A protein surface that scatters a few hydrophobic side chains among many charged and polar ones poses a double problem. A binder must cover the nonpolar patches while giving each polar group it buries a partner to replace the lost water. The target here, a DUF4304 domain-containing protein from Bacteroidota, presents such a site to an 80-residue minibinder. All structures and binding effects described here are computed, not measured.

Target sequence: MKEKFNQLIAEVVKPLLKENGFTKKGMNFYKRYADLVFLLNVQNSHGNSSEQTKFYINCGIHSTVIDKVIGRSELVEPKEYECYFKDRISSLINAVDDGYLITKDTDLETLSLTLHQDLKAVLLQYNNINRTSDLTDLMINKNGLNNYQELFEYLLLTNNQADAKRFVKNLHDTFGQQRRWTIFEDNLSELLRKNKRKETIADLLR

Starting binder: MKEEEIRELAKKILEKILNSKDPEAKFVNILMFLANGLKGSFGEDELFLEGKKEDFSEEDVKKVDEALVELYIEYKKKKK

Predicted structure:
């Protein structure tokens, strides 16, 4: 199974990503474009055995401009969990299955074609993100609670009130009827106070 | 799962959240992992569900999620 996995990385993943400007470091593939860092990470499943290898592909988009604005060190090689936008490839491209399974019975040619097509679909979506405002728009529309405090503070600090309001409304539409909303509203309210804002979360929801 | 088992699991998860470097970030990550039906790139290694993910029904996951939220809210009230 390990030989088939290594073959997929060497013959499918690495050539395609290198052609598209990515540099491999371990199981991470990075591409820098302006203030953005694009990440594709290959993650092995915890359930792997001598009979099975399953791996996942994690997608990330990071911005060093967001880092700078919210007062963090600029990350040029962020880990998957450090990216401002993060998603599993299966979720991002709306695939049927999550992860890629290799067994003795796996048709490696068929799996290679599937993996190649899935990666091309991700790369096409990455090509739509050319600046930090494209990234923040993506986060507002798709990222849910991932890095919600960082995004909200970035929007406050850059005086993007319309996007801040839209973001809070989107979060409330998803979570506003759940008991967990009180936790998120308190945290967002604290960011308003920290940044000396006069409006409340209730004002933003109107 | 029995209601007592759900509550004990939620308590274990909360304990690990509170002992972590950044409890608020960990809480959010675990909530997202539970909401996605134990699917995702975060929380998998940090989740305290002792067993394989196929051992949990969607209903059990929802119950653990709800219990965890209640326990965290109670914890936050005591800290005020």
């Amino acid at each position: 199974m390990k030989e088939k996995f290594n073959q997929l990385i060497a013959e499918v993943v690495k050539p395609l990503l290198k052609e598209n400007g990515f540099t491999k470091k371990g199981m991470n593939f990075y591409k820098r474009y302006a203030d953005l860092v694009f990440l594709l990470n290959v993650q092995n499943s915890h359930g792997n055995s001598s009979e099975q290898t399953k791996f996942y592909i994690n997608c990330g988009i990071h911005s060093t401009v967001i880092d700078k604005v919210i007062g963090r060190s600029e990350l040029v090689e962020p880990k998957e969990y450090e990216c401002y936008f993060k998603d599993r490839i299966s979720s991002l491209i709306n695939a049927v299955d999550d992860g890629y399974l290799i067994t003795k019975d796996t048709d490696l040619e068929t799996l290679s074609l599937t993996l190649h097509q899935d990666l091309k679909a991700v790369l096409l979506q990455y090509n739509n993100i050319n600046r930090t405002s494209d990234l923040t728009d993506l986060m507002i529309n798709k990222n849910g609670l991932n890095n919600y405090q960082e995004l909200f503070e970035y929007l406050l600090l850059t005086n993007n009130q319309a996007d801040a309001k839209r973001f809070v409304k989107n979060l409330h539409d998803t979570f506003g009827q759940q008991r967990r909303w009180t936790i998120f509203e308190d945290n967002l309210s604290e960011l308003l106070r920290k940044n000396k804002r006069k409006e409340t979360i209730a004002d933003l929801l109107r | 799962m029995k209601e007592e088992e759900i509550r004990e699991l939620a308590k274990k998860i909360l304990e690990k959240i509170l002992n972590s470097k950044d409890p608020e970030a960990k809480f959010v990550n675990i909530l997202m992992f539970l909401a996605n039906g134990l699917k995702g790139s975060f929380g998998e290694d940090e989740l305290f569900l002792e067993g394989k993910k196929e051992d949990f029904s969607e209903e059990d996951v929802k119950k653990v999620d709800e219990a965890l939220v209640e326990l965290y809210i109670e914890y936050k009230k005591k800290k005020k």

In binder helix 2, F27 rests on target I183, V28 and M32 cover target L145, and E24 hydrogen-bonds to target N187. The following loop reaches target E80, R88 and D98. In helix 4, D65 and E70 form salt bridges with target R180 and R179 respectively, while V69, Y72 and I73 lie along those arginines and I183. Each mutant is made from, and compared with, the best design so far, called the incumbent.

Under N29->D and M32->Q, both in helix 2, predicted binding is greatly improved. N29 only grazes target K86, whereas the charged D29 forms a salt bridge with it. Q32 exchanges methionine's nonpolar contact with target L145 for a hydrogen bond to its backbone and contact with neighbouring N146. The binder shifts, bringing its L31 onto L145. Either new polar pairing could explain the gain, and both substitutions are kept.

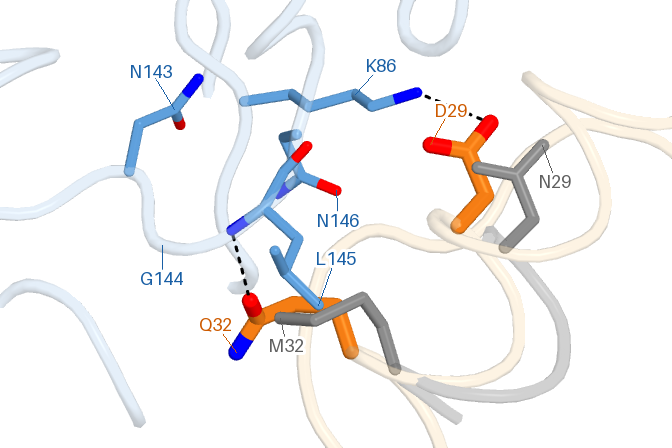
N29->D and M32->Q near target K86, L145 and N146, with old side chains gray, new ones orange and target residues blue. These views use one predicted model apiece and draw its polar contacts as dashes; the text counts only contacts that most of the models share.

Following G40->E in the loop and E46->H in helix 3, the binder is predicted to bind far more weakly. The backbone hydrogen bond from G40 to target R88 gives way to a bond from E40 to target S91, and binder residue 46 leaves target H46. Although binder S41 picks up R88, L31 and K39 lose their contacts with target L145 and D98. The loop may need glycine's flexibility, but the two substitutions are not separated.

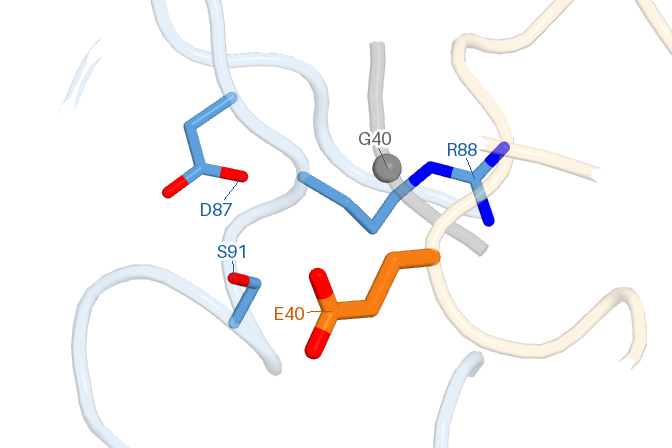
G40->E beside target D87, R88 and S91.

If L31->D and S41->D are made, the incumbent is expected to remain much the better binder. L31, in helix 2, lies against target L145 and F184, whereas aspartate turns to a salt bridge with target R180. In the loop, D41 gains hydrogen bonds to target S45 and R88, but binder Q32 loses its bond to the L145 backbone. Uncovering the hydrophobic patch plausibly costs more than the new polar contacts repay.

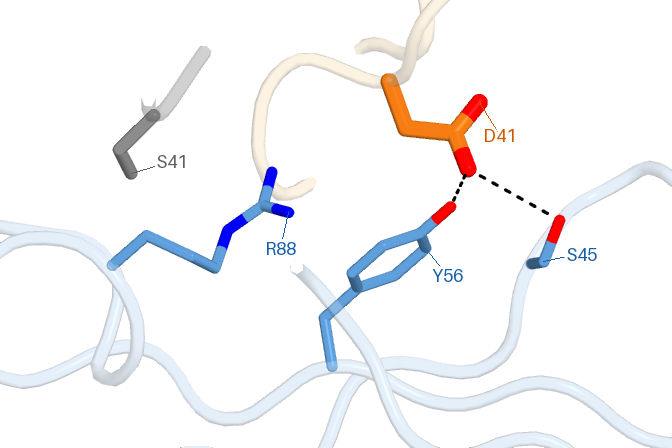
S41->D near target S45, Y56 and R88, with the old binder laid onto the new pose.

Together, G40->N and Y72->F push predicted binding sharply downward. In helix 4, phenylalanine keeps tyrosine's contact with target I183, but N40 loses the backbone hydrogen bond to target R88, and binder L31 slips off target L145. Both replacements of G40 share these losses, which suggests that this loop position accommodates a side chain poorly, although neither is tested alone.

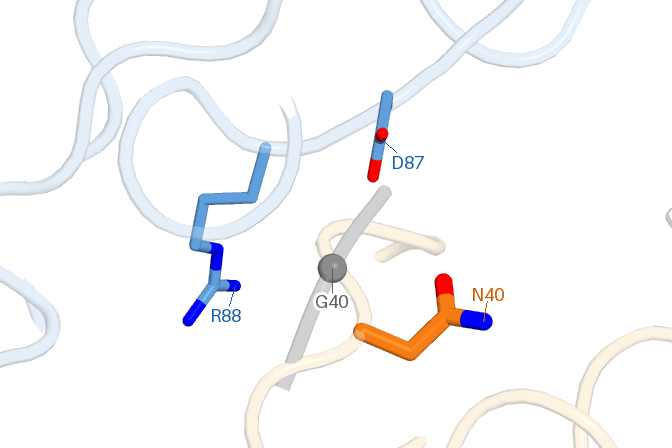
G40->N beside target D87 and R88.

The mutant carrying E24->D, A25->K, S41->D and L47->K is predicted to engage the target more strongly than the incumbent does. In helix 2, where A25 has no lasting contact, the long, cationic K25 forms a salt bridge with target E150 and a hydrogen bond to N147. D41 replaces serine's glancing contacts with hydrogen bonds to target S45 and H46, and rests against Y56. The shorter D24 loses its bond to target N187, binder L31 and Q32 lose contacts with target L145, and position 47 stays off the interface. The gains at 25 and 41 probably outweigh these losses. All four substitutions are carried forward.

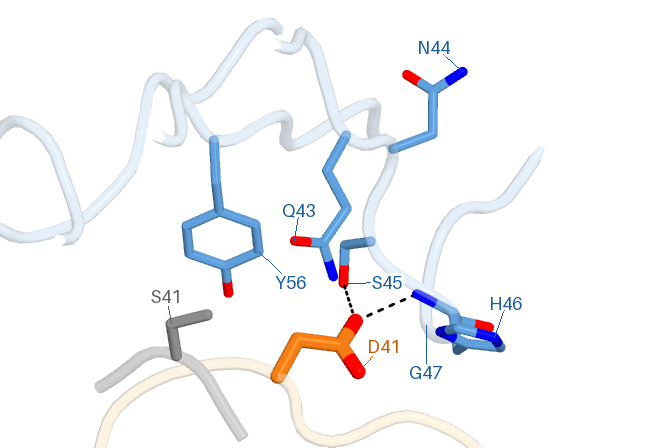
S41->D near target S45, H46 and Y56, with the old binder laid onto the new pose.

Predicted binding under F27->I, D41->E, K76->H and K80->A is severely impaired. In the incumbent, F27 covers target I183 and D41 bonds to target S45 and H46, while the two lysines near the binder's C terminus contribute little contact. The mutant cannot be placed reliably on the target, so its contacts offer no explanation.

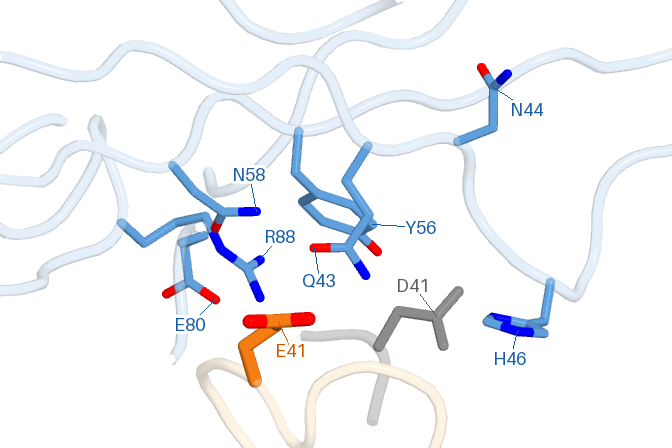
D41->E near target H46, Y56 and E80, with the mutant laid onto the earlier design's pose.

Following V69->I and I73->L in helix 4, modelled binding is much weaker. The original residues fit against target R179, R180 and I183. Both replacements remain hydrophobic, so side-chain shape may matter here, but there is no trustworthy model of the complex to confirm it.

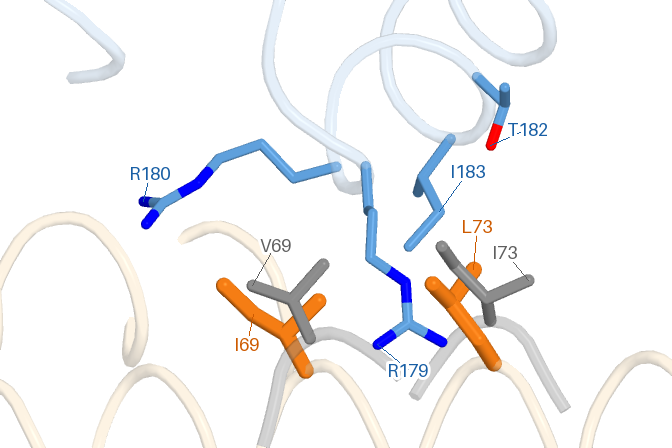
V69->I and I73->L near target R179, R180 and I183.

If V28->G and A35->R go ahead in helix 2, the incumbent is expected to be outperformed. Arginine reaches the backbone of target N143 and makes a hydrogen bond unavailable to alanine. G28 gives up most of valine's contact with target L145, but the binder shifts so that its L31 covers that leucine and its D29 bonds to target N146. Binder D41 meanwhile leaves target S45 and Y56. The new bond, the reseated helix or both may account for the gain, and this mutant becomes the incumbent.

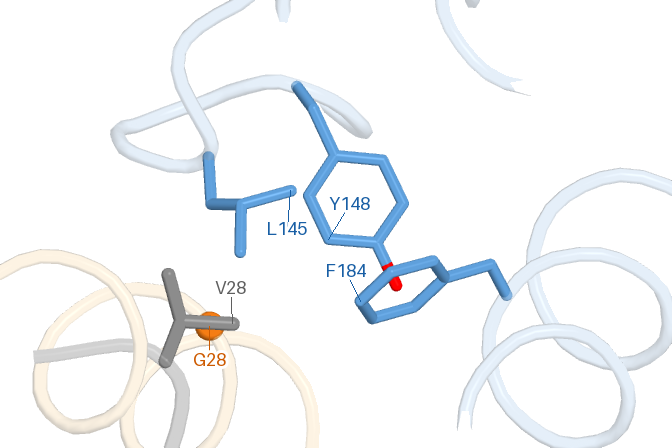
V28->G beside target L145, Y148 and F184.

In effect, E58->K and E70->D in helix 4 move predicted binding nowhere. Position 58 makes no lasting contact with either charge, and the shorter D70 keeps the salt bridge to target R179, which suggests that either acid serves. The incumbent is retained.

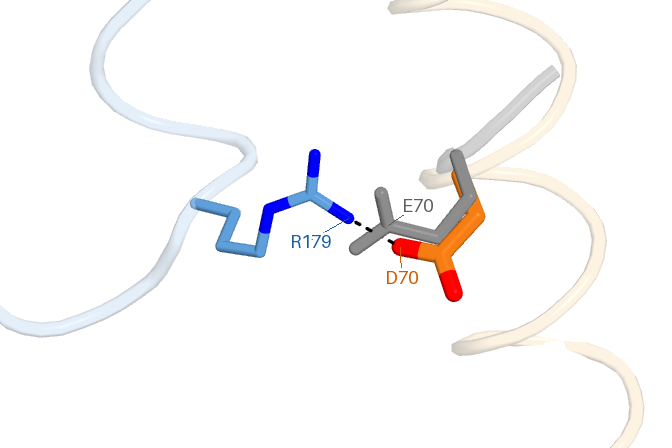
E70->D beside target R179.

The mutant with D24->E, R35->K, D41->F and I73->V is computed to engage the target far less strongly than the incumbent does. Lysine keeps arginine's charge but loses the hydrogen bond to the target N143 backbone, and F41 abandons aspartate's contact with target E80. E24 regains a bond to target N187, and V73 still meets target R179 and I183. Loss of the guanidinium group at 35 is a plausible cause, though the other changes may share the blame.

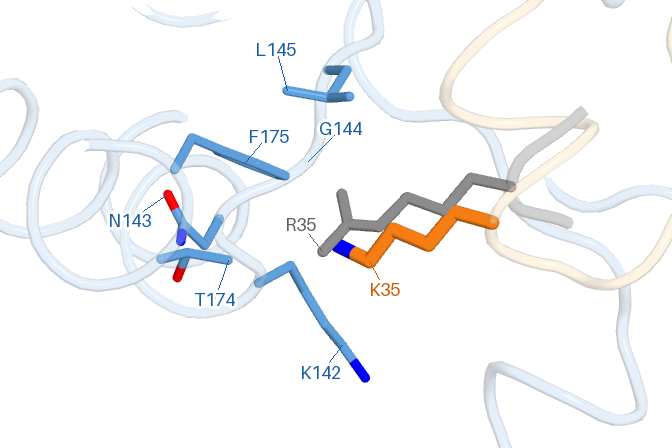
R35->K near target K142, N143 and L145.

Under K11->E and N19->K in helix 1, E44->D in helix 3 and S57->T in a loop, predicted binding is preserved. None of these positions holds a contact with the target before or after, which probably explains why even a charge reversal has little effect. None is adopted.

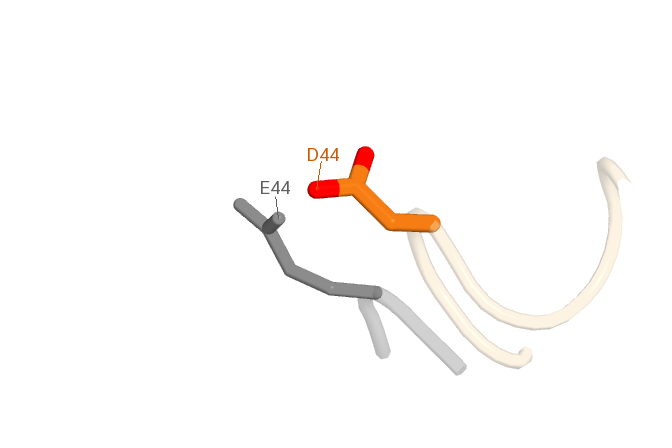
E44->D, with no target residue close enough to be drawn.

Following D41->K, G51->N, Y72->V and I73->Y, the binder is predicted to bind far more weakly. In the incumbent, D41 meets target E80, loop residue G51 is free of the target, and Y72 and I73 cover target I183. Shrinking one of that pair while enlarging the other may spoil the fit, but the mutant's placement is too uncertain to tell.

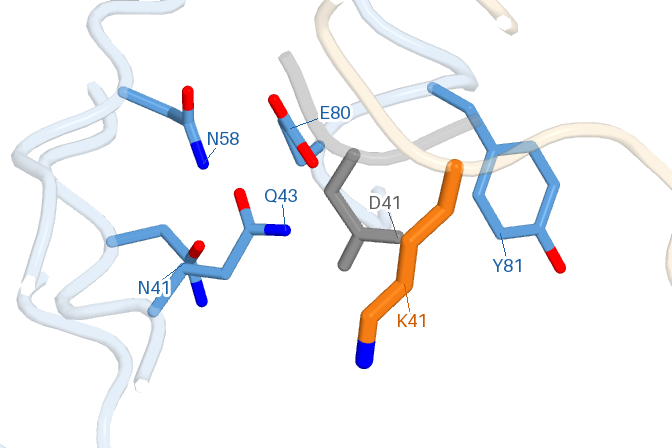
D41->K near target Q43, N58 and E80.

If D29->T and Y72->A are introduced, the incumbent is expected to be the better binder by a wide margin. Threonine loses aspartate's hydrogen bond to target N146, and alanine scarcely reaches target I183, which the tyrosine ring covers. As the binder shifts, its K25, L31 and R35 lose contacts with target N147, L145 and N143 respectively. Weakening two helices at once appears to unseat the wider interface.

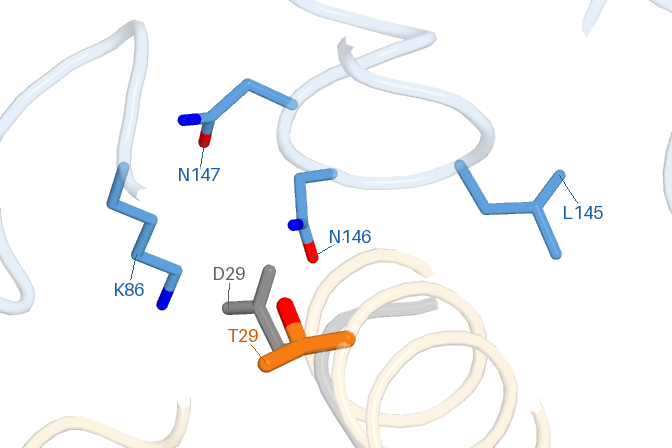
D29->T near target K86, N146 and N147.

F42->Y in the loop and D60->T in helix 4 push predicted binding neither up nor down. Tyrosine settles against target K86, where phenylalanine now has no stable contact, and position 60 remains off the interface. The added contact seems to be worth little, and the incumbent stands.

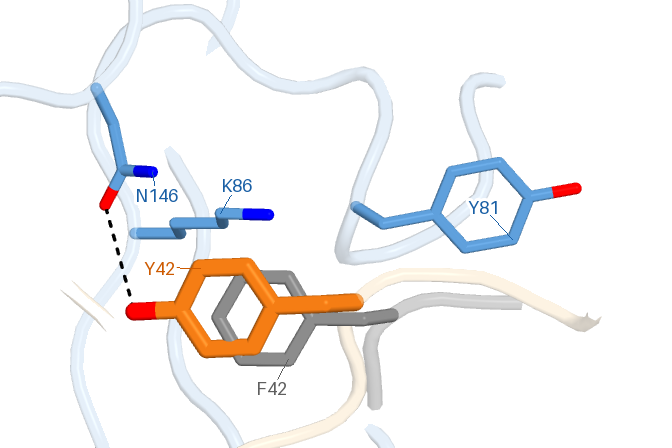
F42->Y near target Y81, K86 and N146.

The mutant pairing F42->Y with K78->R is modelled to engage the target about as strongly as the incumbent does. Y42 again meets target K86, while neither basic residue at 78, late in helix 4, finds a partner. An extra contact evidently need not improve the prediction, and neither substitution is kept.

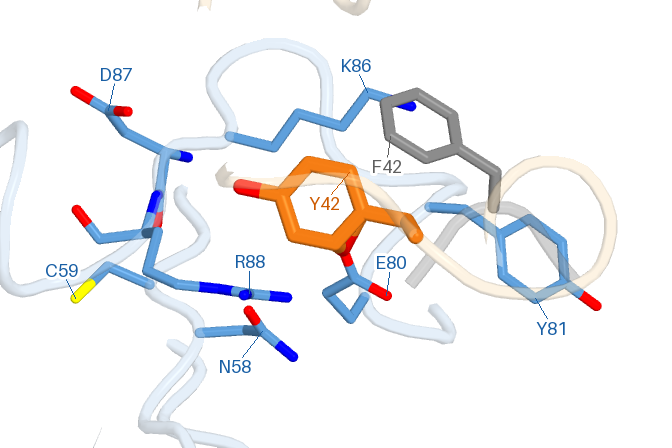
F42->Y near target E80, Y81, K86 and R88.

Computed binding under D45->I in helix 3 and K78->R is preserved. Neither position engages the target before or after. Elsewhere, binder K39 gains a hydrogen bond to target S90, and binder D41 and E46 reach target Q43, but these contacts bring no evident advantage, so the incumbent stays.

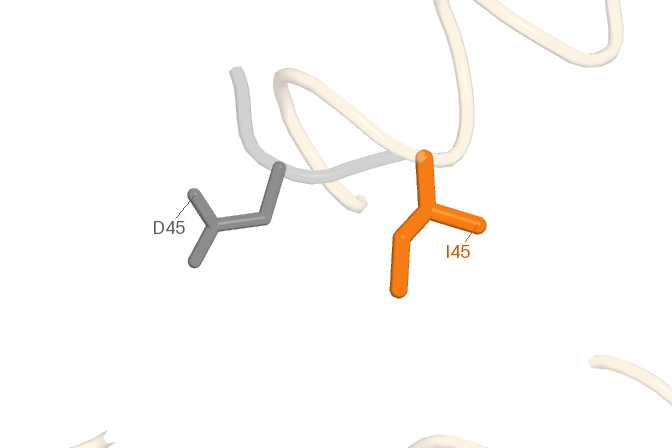
D45->I with the old binder laid onto the new pose and no target residue close enough to be drawn.

Following F27->V and K80->H, the binder is predicted to bind more weakly. Valine hardly reaches target I183, on which the phenyl ring rests, and binder L31 and E50 lose their packing against target L145 and H46. The binder's terminal K80 has only a marginal contact with target D186 to lose, so the missing ring is the likelier cause.

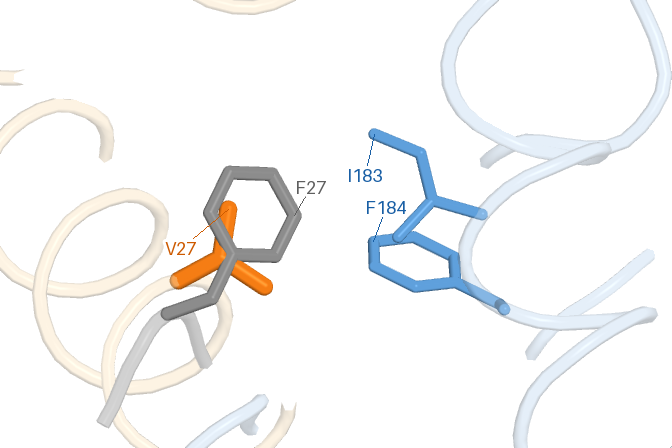
F27->V beside target I183 and F184.

If D41->K and E50->Q go ahead, the incumbent is expected to be matched. K41 keeps the contact with target E80 and adds one with Q43, while Q50, in helix 3, loses glutamate's hydrogen bond to target H46. Either both positions are tolerant or their effects cancel, and the incumbent is unchanged.

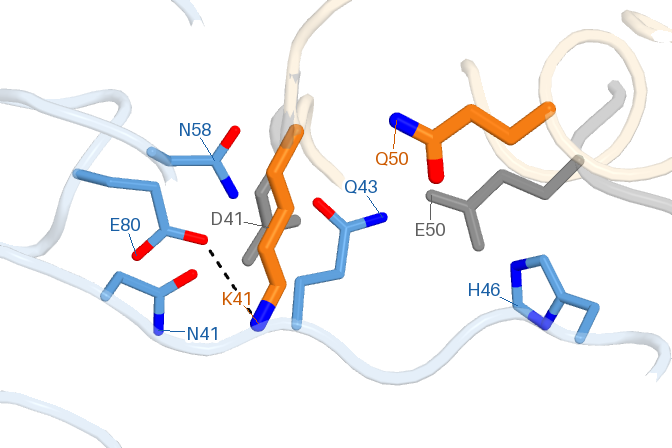
D41->K and E50->Q near target Q43, H46 and E80.

The best design overall therefore carries E24->D, A25->K, V28->G, N29->D, M32->Q, A35->R, S41->D and L47->K. Its interface is modelled with confidence, and it is predicted to bind far better than the starting design.

Final binder: MKEEEIRELAKKILEKILNSKDPDKKFGDILQFLRNGLKGDFGEDEKFLEGKKEDFSEEDVKKVDEALVELYIEYKKKKK

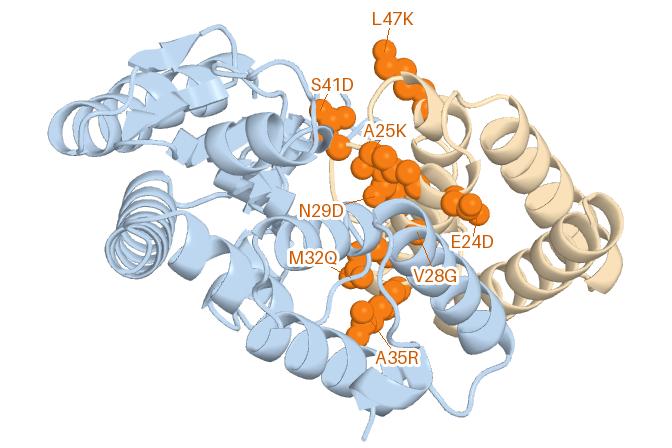
The final complex, with the target pale blue, the binder pale orange and side chains that differ from the start as orange spheres.

Against this target, the predictions favor a hydrophobic centre edged with well-placed polar groups. Binder F27, Y72 and I73 cover target I183, and binder L31 covers target L145 and F184, so aromatic rings at 27 and 72 and the original aliphatic shapes at 31, 69 and 73 are the safest choices. Acids at binder 65 and 70 complement target R180 and R179. Every predicted gain includes a new polar contact from helix 2 to the target stretch between N143 and E150, and the favored set is lysine at 25, aspartate at 29, glutamine at 32 and arginine at 35.

The predictions disfavor a charge at binder 31, a side chain at 40, smaller residues at 27 or 72, and even conservative exchanges at 35, 69 and 73. Changes away from the interface, and extra peripheral contacts such as that of binder Y42, offer little. Because the substitutions come in groups, each of these single-position preferences remains an inference.